Client: A glutamine on one helix of my target, 30S ribosomal protein S24e, sits in the middle of the site my nanobody covers.

The target sequence is: MDETILTLHPQGKKGVRIDRSKYDAMKNTLLQTLATRPLTHDELTNAVVKALKGKFQGSIRWYMEATKLDLEARKVIERVPGEAHDVYRVKKG

The starting nanobody is: QVQLVESGGGLVQAGGSLRLSCTASGYPFSKLFLAWYRQAPGKERELVAAIFTFGGTIYADSVKGRFTISRDNTKNTVSLQMDSLKPEDTAVYYCNANRFSGDSYELESFWGQGTQVTVSS

Predicted structure:
């Protein structure tokens, strides 16, 4: 099992190498949070921070941004079309 | 597949407390993330609280400080402790269980039949 993952970026920019267990924890948190409803970036950030406070080693916001960009690049989550601001949702199949 | 049975609803005076409970079967409980939703007459169903597989929680602003969601993976239960109840908390409360299935991360949601909570003034 790989101990790290190199994240993707939706615009093809250079990703970051992060610990696999932190990526998995953040991915599960992001997906479970967005499953409740589509959220703006600020709403998502606040929810993830509250959900992981005291349970995540490292910068929650930094790992959230890295993982969120990776999930966008992989088409697992998306920005809601037609919204003027950054509203995110789990991509519908 | 996943079956959810709620209990603990009823009538209570404003300022009182109730504890809702929901038992899940048909899937490994530790792999489910769980929530309570509520729906008042004429209103859309709204999230009250969620508890994730890691134990992290989120709450609607209207219930923060008054409600507490918890899970017991040994009893396959999720609970909602509701304190300092107000008439506006009156609603049908639904237990909700969710999983992401397969490598595609498709969301699958399961719902209980609901339990009535009525808070009298």
């Amino acid at each position: 099992m790989d101990e790290t993952i190199l994240t993707l970026h939706p615009q093809g920019k250079k990703g970051v190498r992060i610990d696999r267990s932190k990526y998995d924890a953040m991915k599960n948190t992001l997906l479970q949070t967005l499953a409740t409803r589509p959220l703006t970036h600020d709403e998502l950030t606040n929810a993830v921070v509250k959900a992981l406070k005291g349970k995540f080693q490292g910068s929650i916001r930094w790992y959230m941004e890295a993982t969120k960009l990776d999930l966008e690049a992989r088409k697992v989550i998306e920005r809601v079309p037609g919204e003027a601001h950054d509203v995110y949702r789990v991509k519908k199949g | 597949q996943v079956q959810l049975v709620e209990s603990g609803g009823g009538l209570v005076q404003a300022g009182g407390s109730l504890r809702l409970s929901c038992t899940a079967s048909g899937y490994p409980f530790s792999k489910l993330f769980l929530a309570w939703y509520r729906q008042a007459p004429g209103k859309e169903r709204e999230l009250v609280a969620a508890i994730f597989t890691f134990g992290g929680t989120i709450y609607a602003d209207s219930v923060k400080g008054r409600f507490t969601i918890s899970r017991d993976n040994t009893k396959n239960t999720v609970s909602l402790q509701m304190d300092s109840l107000k008439p506006e908390d009156t609603a049908v409360y639904y237990c909700n269980a969710n999983r992401f299935s397969g490598d595609s991360y498709e969301l699958e949601s399961f719902w209980g039949q609901g339990t009535q909570v009525t808070v009298s003034s």

What surrounds that glutamine?

Consultant: With both chains numbered sequentially, not by an antibody scheme, it is target Q32. Binder F33 and F52 lie against it and binder T53 hydrogen-bonds to it, while CDR3 reaches target K27, L31, A35 and V76. All structures and binding effects here are computed predictions, not laboratory measurements. Each variant is compared with the baseline, the best design so far.

Client: Binder G55, in CDR2, only grazes target K55. Does G55D raise predicted binding?

Consultant: It doesn't; predicted binding is flat, and the baseline stays. The aspartate also just brushes the lysine. Opposite charges probably offer little without a close, steady pairing.

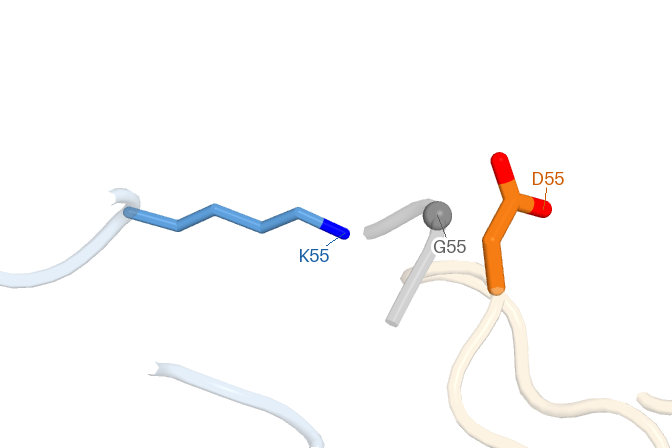
G55D beside target K55, with the old side chain gray, the new one orange and target residues blue. Each close-up shows one of several predicted models, with close polar atoms joined by dashes; the text goes by what most predictions agree on, which may be fewer bonds.

Client: Binder F100, in CDR3, rests on target L31. Would F100Y help or hurt?

Consultant: Help, by the prediction, so it enters the baseline. The ring keeps its contact with L31, and the added hydroxyl hydrogen-bonds to that residue's backbone, a plausible source of the gain.

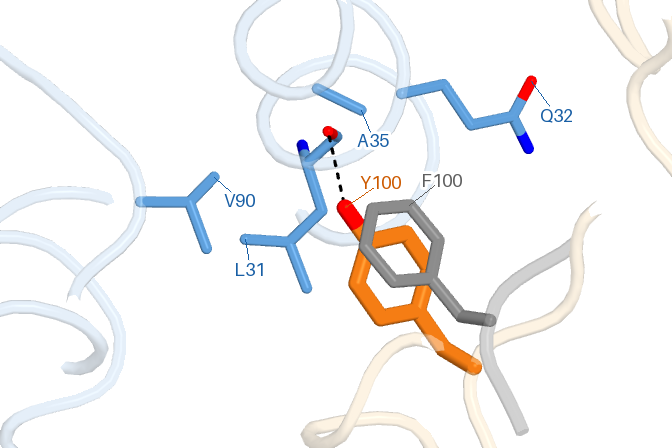
F100Y with target L31, Q32, A35 and V90.

Client: In this baseline, binder F52 in CDR2 touches target Q32, T33 and T36. Tighter or looser after F52Y?

Consultant: Tighter, as modelled, and it is carried forward. Y52 lies against target T29, Q32, T33 and A51 and hydrogen-bonds to T33. Tyrosine seems to suit this partly polar surface by offering both a broad ring and a hydroxyl.

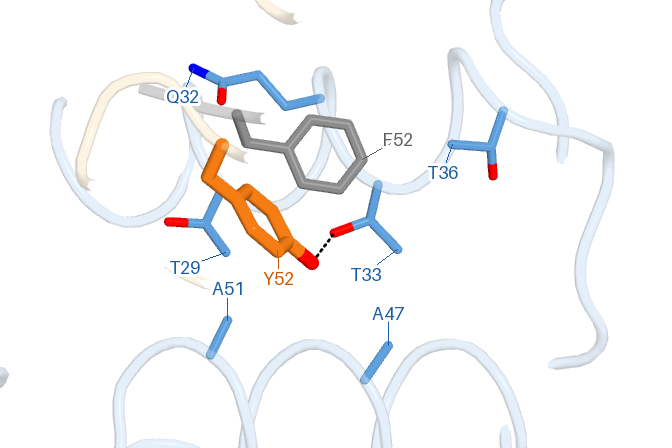
F52Y with target T29, Q32, T33, T36, A47 and A51.

Client: Binder N98, in CDR3, hardly reaches target A35. Is it true that N98L would leave binding unaffected?

Consultant: No, predicted binding drops, so N98 stays. Leucine gets no better hold on A35. New contacts appear at binder F54 and Y105, but binder F33 leaves A35, and hydrogen bonds from binder Y37 to target T36 and binder T53 to target Q32 are lost. The edit may unsettle the central contacts.

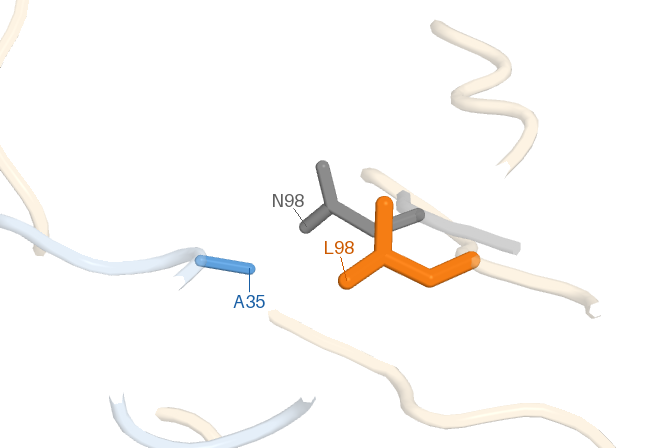
N98L beside target A35.

Client: Binder E106, in CDR3, has no lasting contact with the target. How should E106R rank against the baseline?

Consultant: Above it in predicted binding, so R106 is kept. The arginine makes no lasting contact either, and the contacts don't explain the gain.

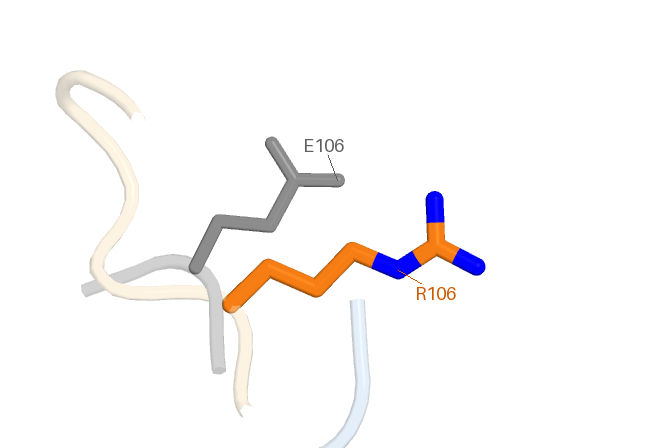
E106R, with no target residue near enough to be drawn.

Client: Binder F33, in CDR1, covers target Q32, A35 and T36, while binder T53, in CDR2, touches and hydrogen-bonds to Q32. If the baseline acquires F33Q and T53N, which way would binding move?

Consultant: Sharply downward, the prediction says, and neither is kept. The complex has no reliable modelled arrangement, so I can't describe new contacts. Disturbing two partners of Q32 may be too much, but the blame can't be divided between them.

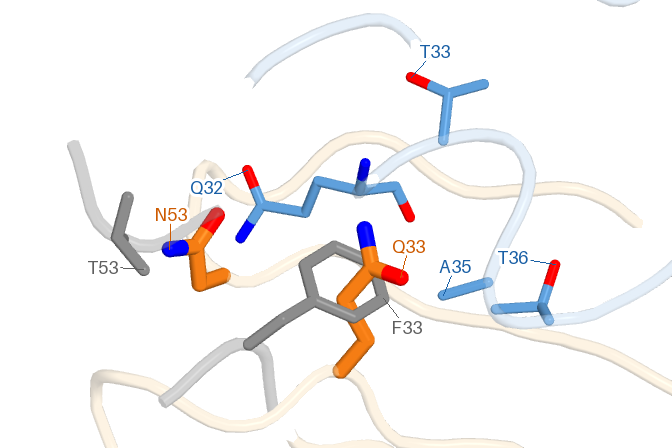
F33Q and T53N with target Q32, T33, A35 and T36.

Client: Binder L107, in CDR3, sits against target A35. Does L107I raise predicted binding?

Consultant: It doesn't; it lowers it, and leucine stays. Isoleucine touches target L31 instead. Binder Y100 shifts toward target K27 and N28, giving up its hydrogen bond to L31 and its contact with V90, and binder Y105 loses its bond to K27. Branching nearer the backbone may change how the loop lies.

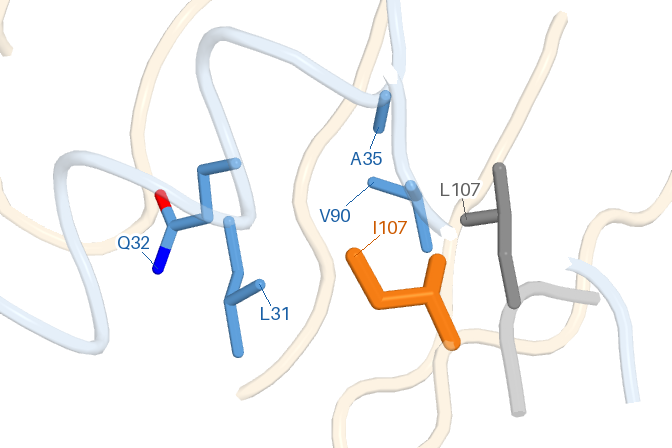
L107I with target L31, Q32, A35 and V90.

Client: Binder Y100 touches target L31 and V90 and bonds to the L31 backbone. Binder Y105, also in CDR3, touches target K27, L31 and V76 and bonds to K27. Would Y100F with Y105M help or hurt?

Consultant: Help, in the prediction, and the pair joins the baseline. Both hydrogen bonds go, but F100 now contacts target L31, Q32, A35 and V90, M105 rests on L31 and V76, and binder L107 reaches V90. Nonpolar fit on this patch may outweigh those bonds. Neither edit earns the credit alone, and the earlier gain from tyrosine at 100 suggests that its value depends on its neighbours.

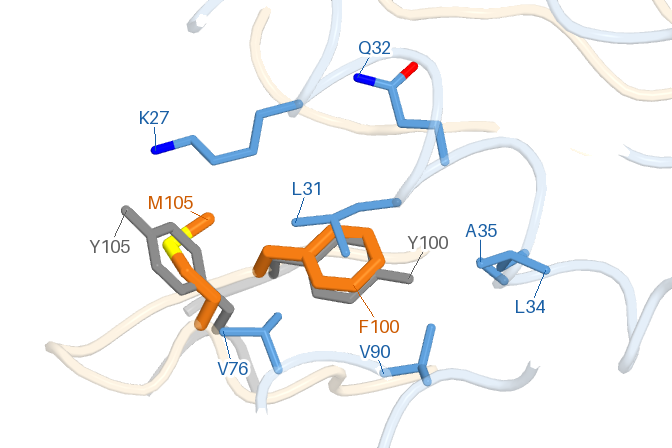
Y100F and Y105M with target K27, L31, Q32, L34, A35, V76 and V90.

Client: Binder F33 lies on target Q32, A35 and T36, and binder F100 on L31, Q32, A35 and V90. Tighter or looser after F33Y with F100M?

Consultant: Much looser, as computed, so the baseline holds. Y33 keeps only Q32 and M100 only L31, while binder T53 and M105 also lose some packing. Thinner coverage of the helix is a likely cause, though this variant can't separate the edits.

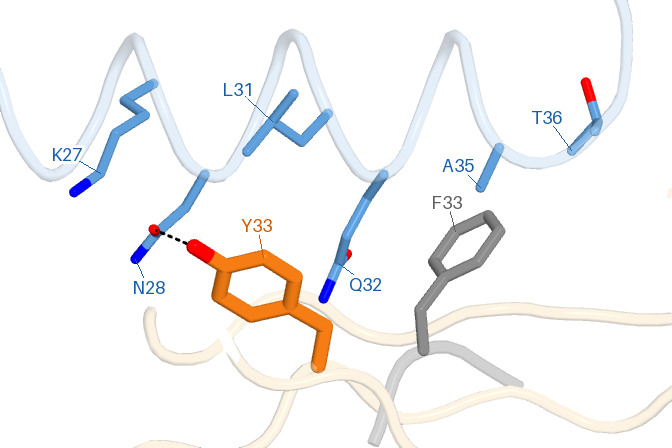
F33Y with target K27, N28, L31, Q32, A35 and T36.

Client: Binder S104, in CDR3, just skims target V76. Is it true that S104G would leave binding unaffected?

Consultant: Yes, predicted binding is essentially unaffected, and serine stays. The glycine backbone hydrogen-bonds to target K27, but the loop trades contacts: binder F100 moves from target A35 toward N28, and binder M105 from L31 toward K27. The gains and losses appear to cancel.

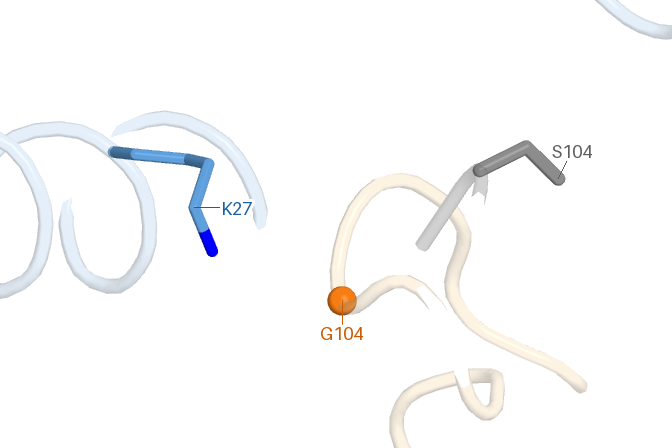
S104G near target K27, with the old binder overlaid on the new pose.

Client: How should F33I rank against the baseline, where binder F33 spans target Q32, A35 and T36?

Consultant: Far below it in the prediction, so it is dropped. Isoleucine retains only Q32. Despite new contacts elsewhere, binder Y52 loses target T29, A51 and its hydrogen bond to T33. Being hydrophobic seems insufficient here; the flat ring may also help seat CDR2.

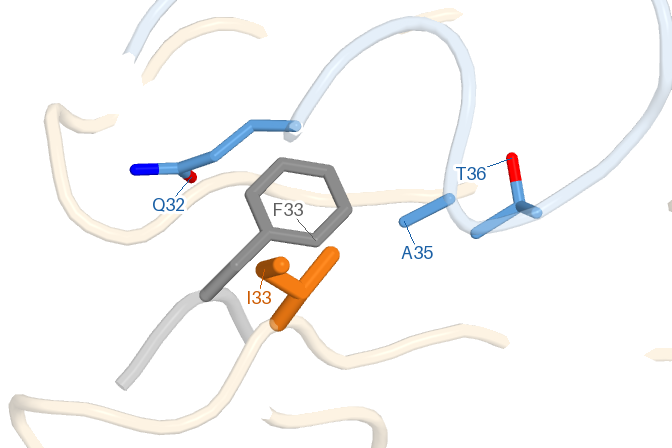
F33I with target Q32, A35 and T36.

Client: Binder Y52 touches target T29, Q32, T33 and A51 and bonds to T33. With Y52N, which way would binding move?

Consultant: Steeply downward, most likely, so Y52 remains. The prediction settles on no trustworthy placement of the binder. Asparagine can form hydrogen bonds, but it is probably too small to cover what the ring covers.

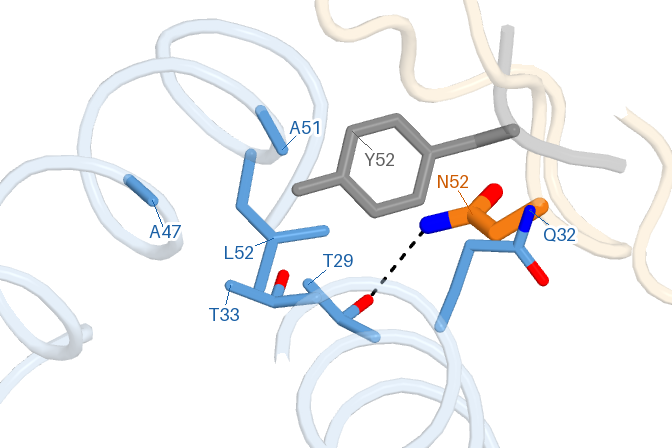
Y52N with target T29, Q32, T33, A47, A51 and L52.

Client: Binder F54, in CDR2, now rests on target T29 and A51. Does F54Y raise predicted binding?

Consultant: It doesn't; it lowers it greatly, and F54 stays. Tyrosine hydrogen-bonds to the backbone of target A51 and touches A51 and K55, but leaves T29, while binder M105 loses target L31. Accommodating the hydroxyl may pull the ring out of place, though these changes only partly explain so large a drop.

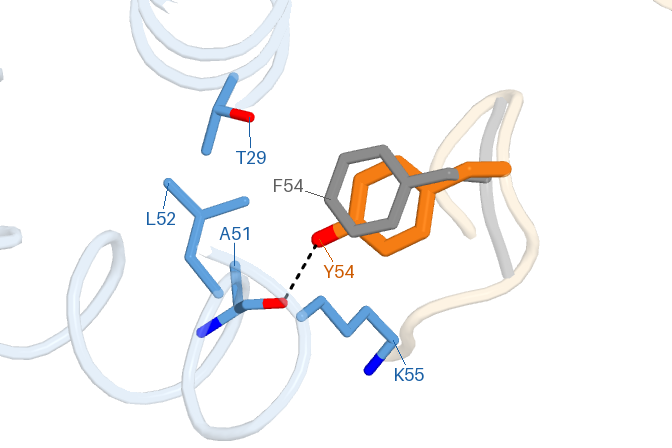
F54Y with target T29, A51, L52 and K55.

Client: Binder L107 now touches both target A35 and V90. Would L107G help or hurt?

Consultant: Hurt, as modelled, and it isn't kept. Glycine holds no steady contact, binder Y52 loses target T29, and binder M105 slides from target L31 to K27. Removing the side chain probably uncovers the nonpolar patch and loosens the loop.

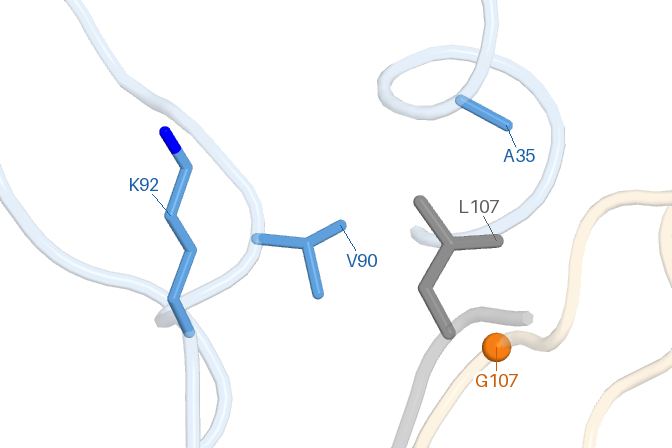
L107G with target A35, V90 and K92.

Client: Starting from that same leucine on target A35 and V90, tighter or looser after L107R?

Consultant: Neither, really, in the prediction, so the baseline keeps leucine. Arginine preserves both contacts and adds a hydrogen bond to the A35 backbone. Its long hydrocarbon stem probably stands in for leucine. Reaching A35 seems to count here, since isoleucine and glycine both lose it.

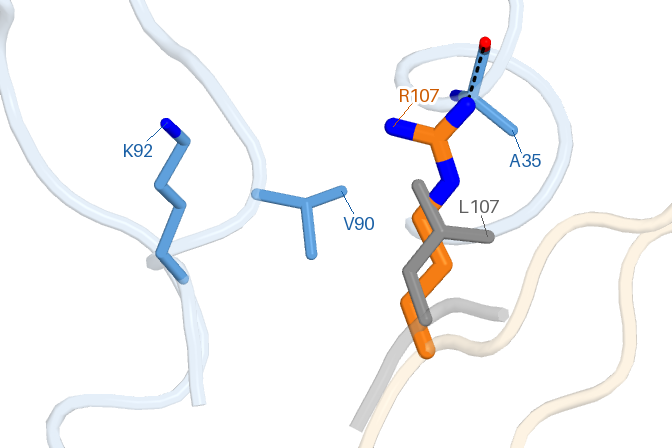
L107R with target A35, V90 and K92.

Client: Binder F33 still covers target Q32, A35 and T36. Is it true that F33Y alone would leave binding unaffected?

Consultant: No, predicted binding falls a long way, and F33 is retained. Tyrosine keeps Q32 and A35 but loses T36, while binder F100 loses target A35 and binder M105 loses L31. There may be no room for a hydroxyl. This edit is enough for a large loss, so the earlier pair tells us little about F100M.

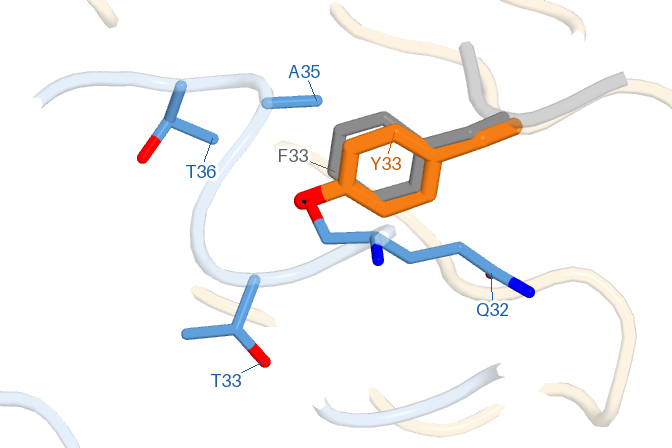
F33Y with target Q32, T33, A35 and T36.

Client: How should Y52L rank against the baseline, with binder Y52 on target T29, Q32, T33 and A51 and bonded to T33?

Consultant: Far below it in predicted binding, so tyrosine stays. Leucine touches only Q32. Binder F54 and I58 pick up contacts, but binder F33 loses target T36 and binder L107 loses V90. Taken with the asparagine and phenylalanine results, this suggests that the ring provides the fit and the hydroxyl improves it.

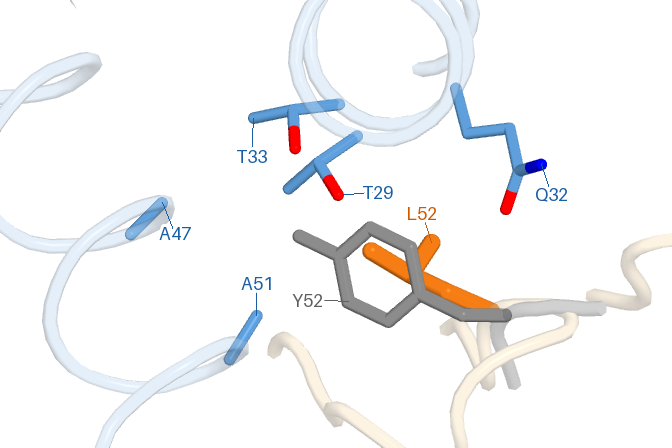
Y52L with target T29, Q32, T33, A47 and A51.

Client: Which design is best overall?

Consultant: The one carrying F52Y, Y105M and E106R, with position 100 back at phenylalanine. Its predicted binding is far better than the start's, and its interface is modelled with confidence.

Its sequence is: QVQLVESGGGLVQAGGSLRLSCTASGYPFSKLFLAWYRQAPGKERELVAAIYTFGGTIYADSVKGRFTISRDNTKNTVSLQMDSLKPEDTAVYYCNANRFSGDSMRLESFWGQGTQVTVSS

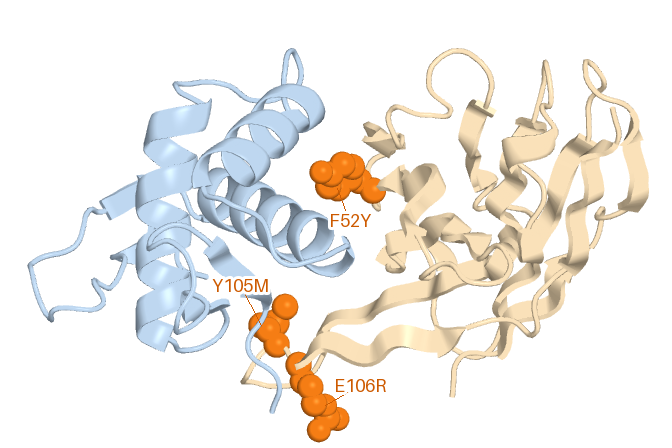
The whole final complex, with the target pale blue, the binder pale orange and side chains that differ from the start as orange spheres.

Client: So what does this target want from a binder?

Consultant: The predictions favor aromatic rings along the helix bearing target Q32: phenylalanine at binder 33 over Q32, A35 and T36, tyrosine at 52 bonded to target T33, and phenylalanine at 54 on target T29 and A51. Binder T53 hydrogen-bonds to Q32, and framework Y37 and L47 meet target T36, though none of those three is varied alone.

On the nonpolar patch of target L31, A35, V76 and V90, they favor binder F100 and M105 together, with leucine or arginine at 107. They also prefer arginine to glutamate at 106, for no visible reason, and are indifferent to G55D and S104G.

They argue against giving up the rings at binder 33 and 52, adding hydroxyls at 33 or 54, leucine at 98, and isoleucine or glycine at 107. An extra hydrogen bond appears to improve predicted binding only when the surrounding packing survives.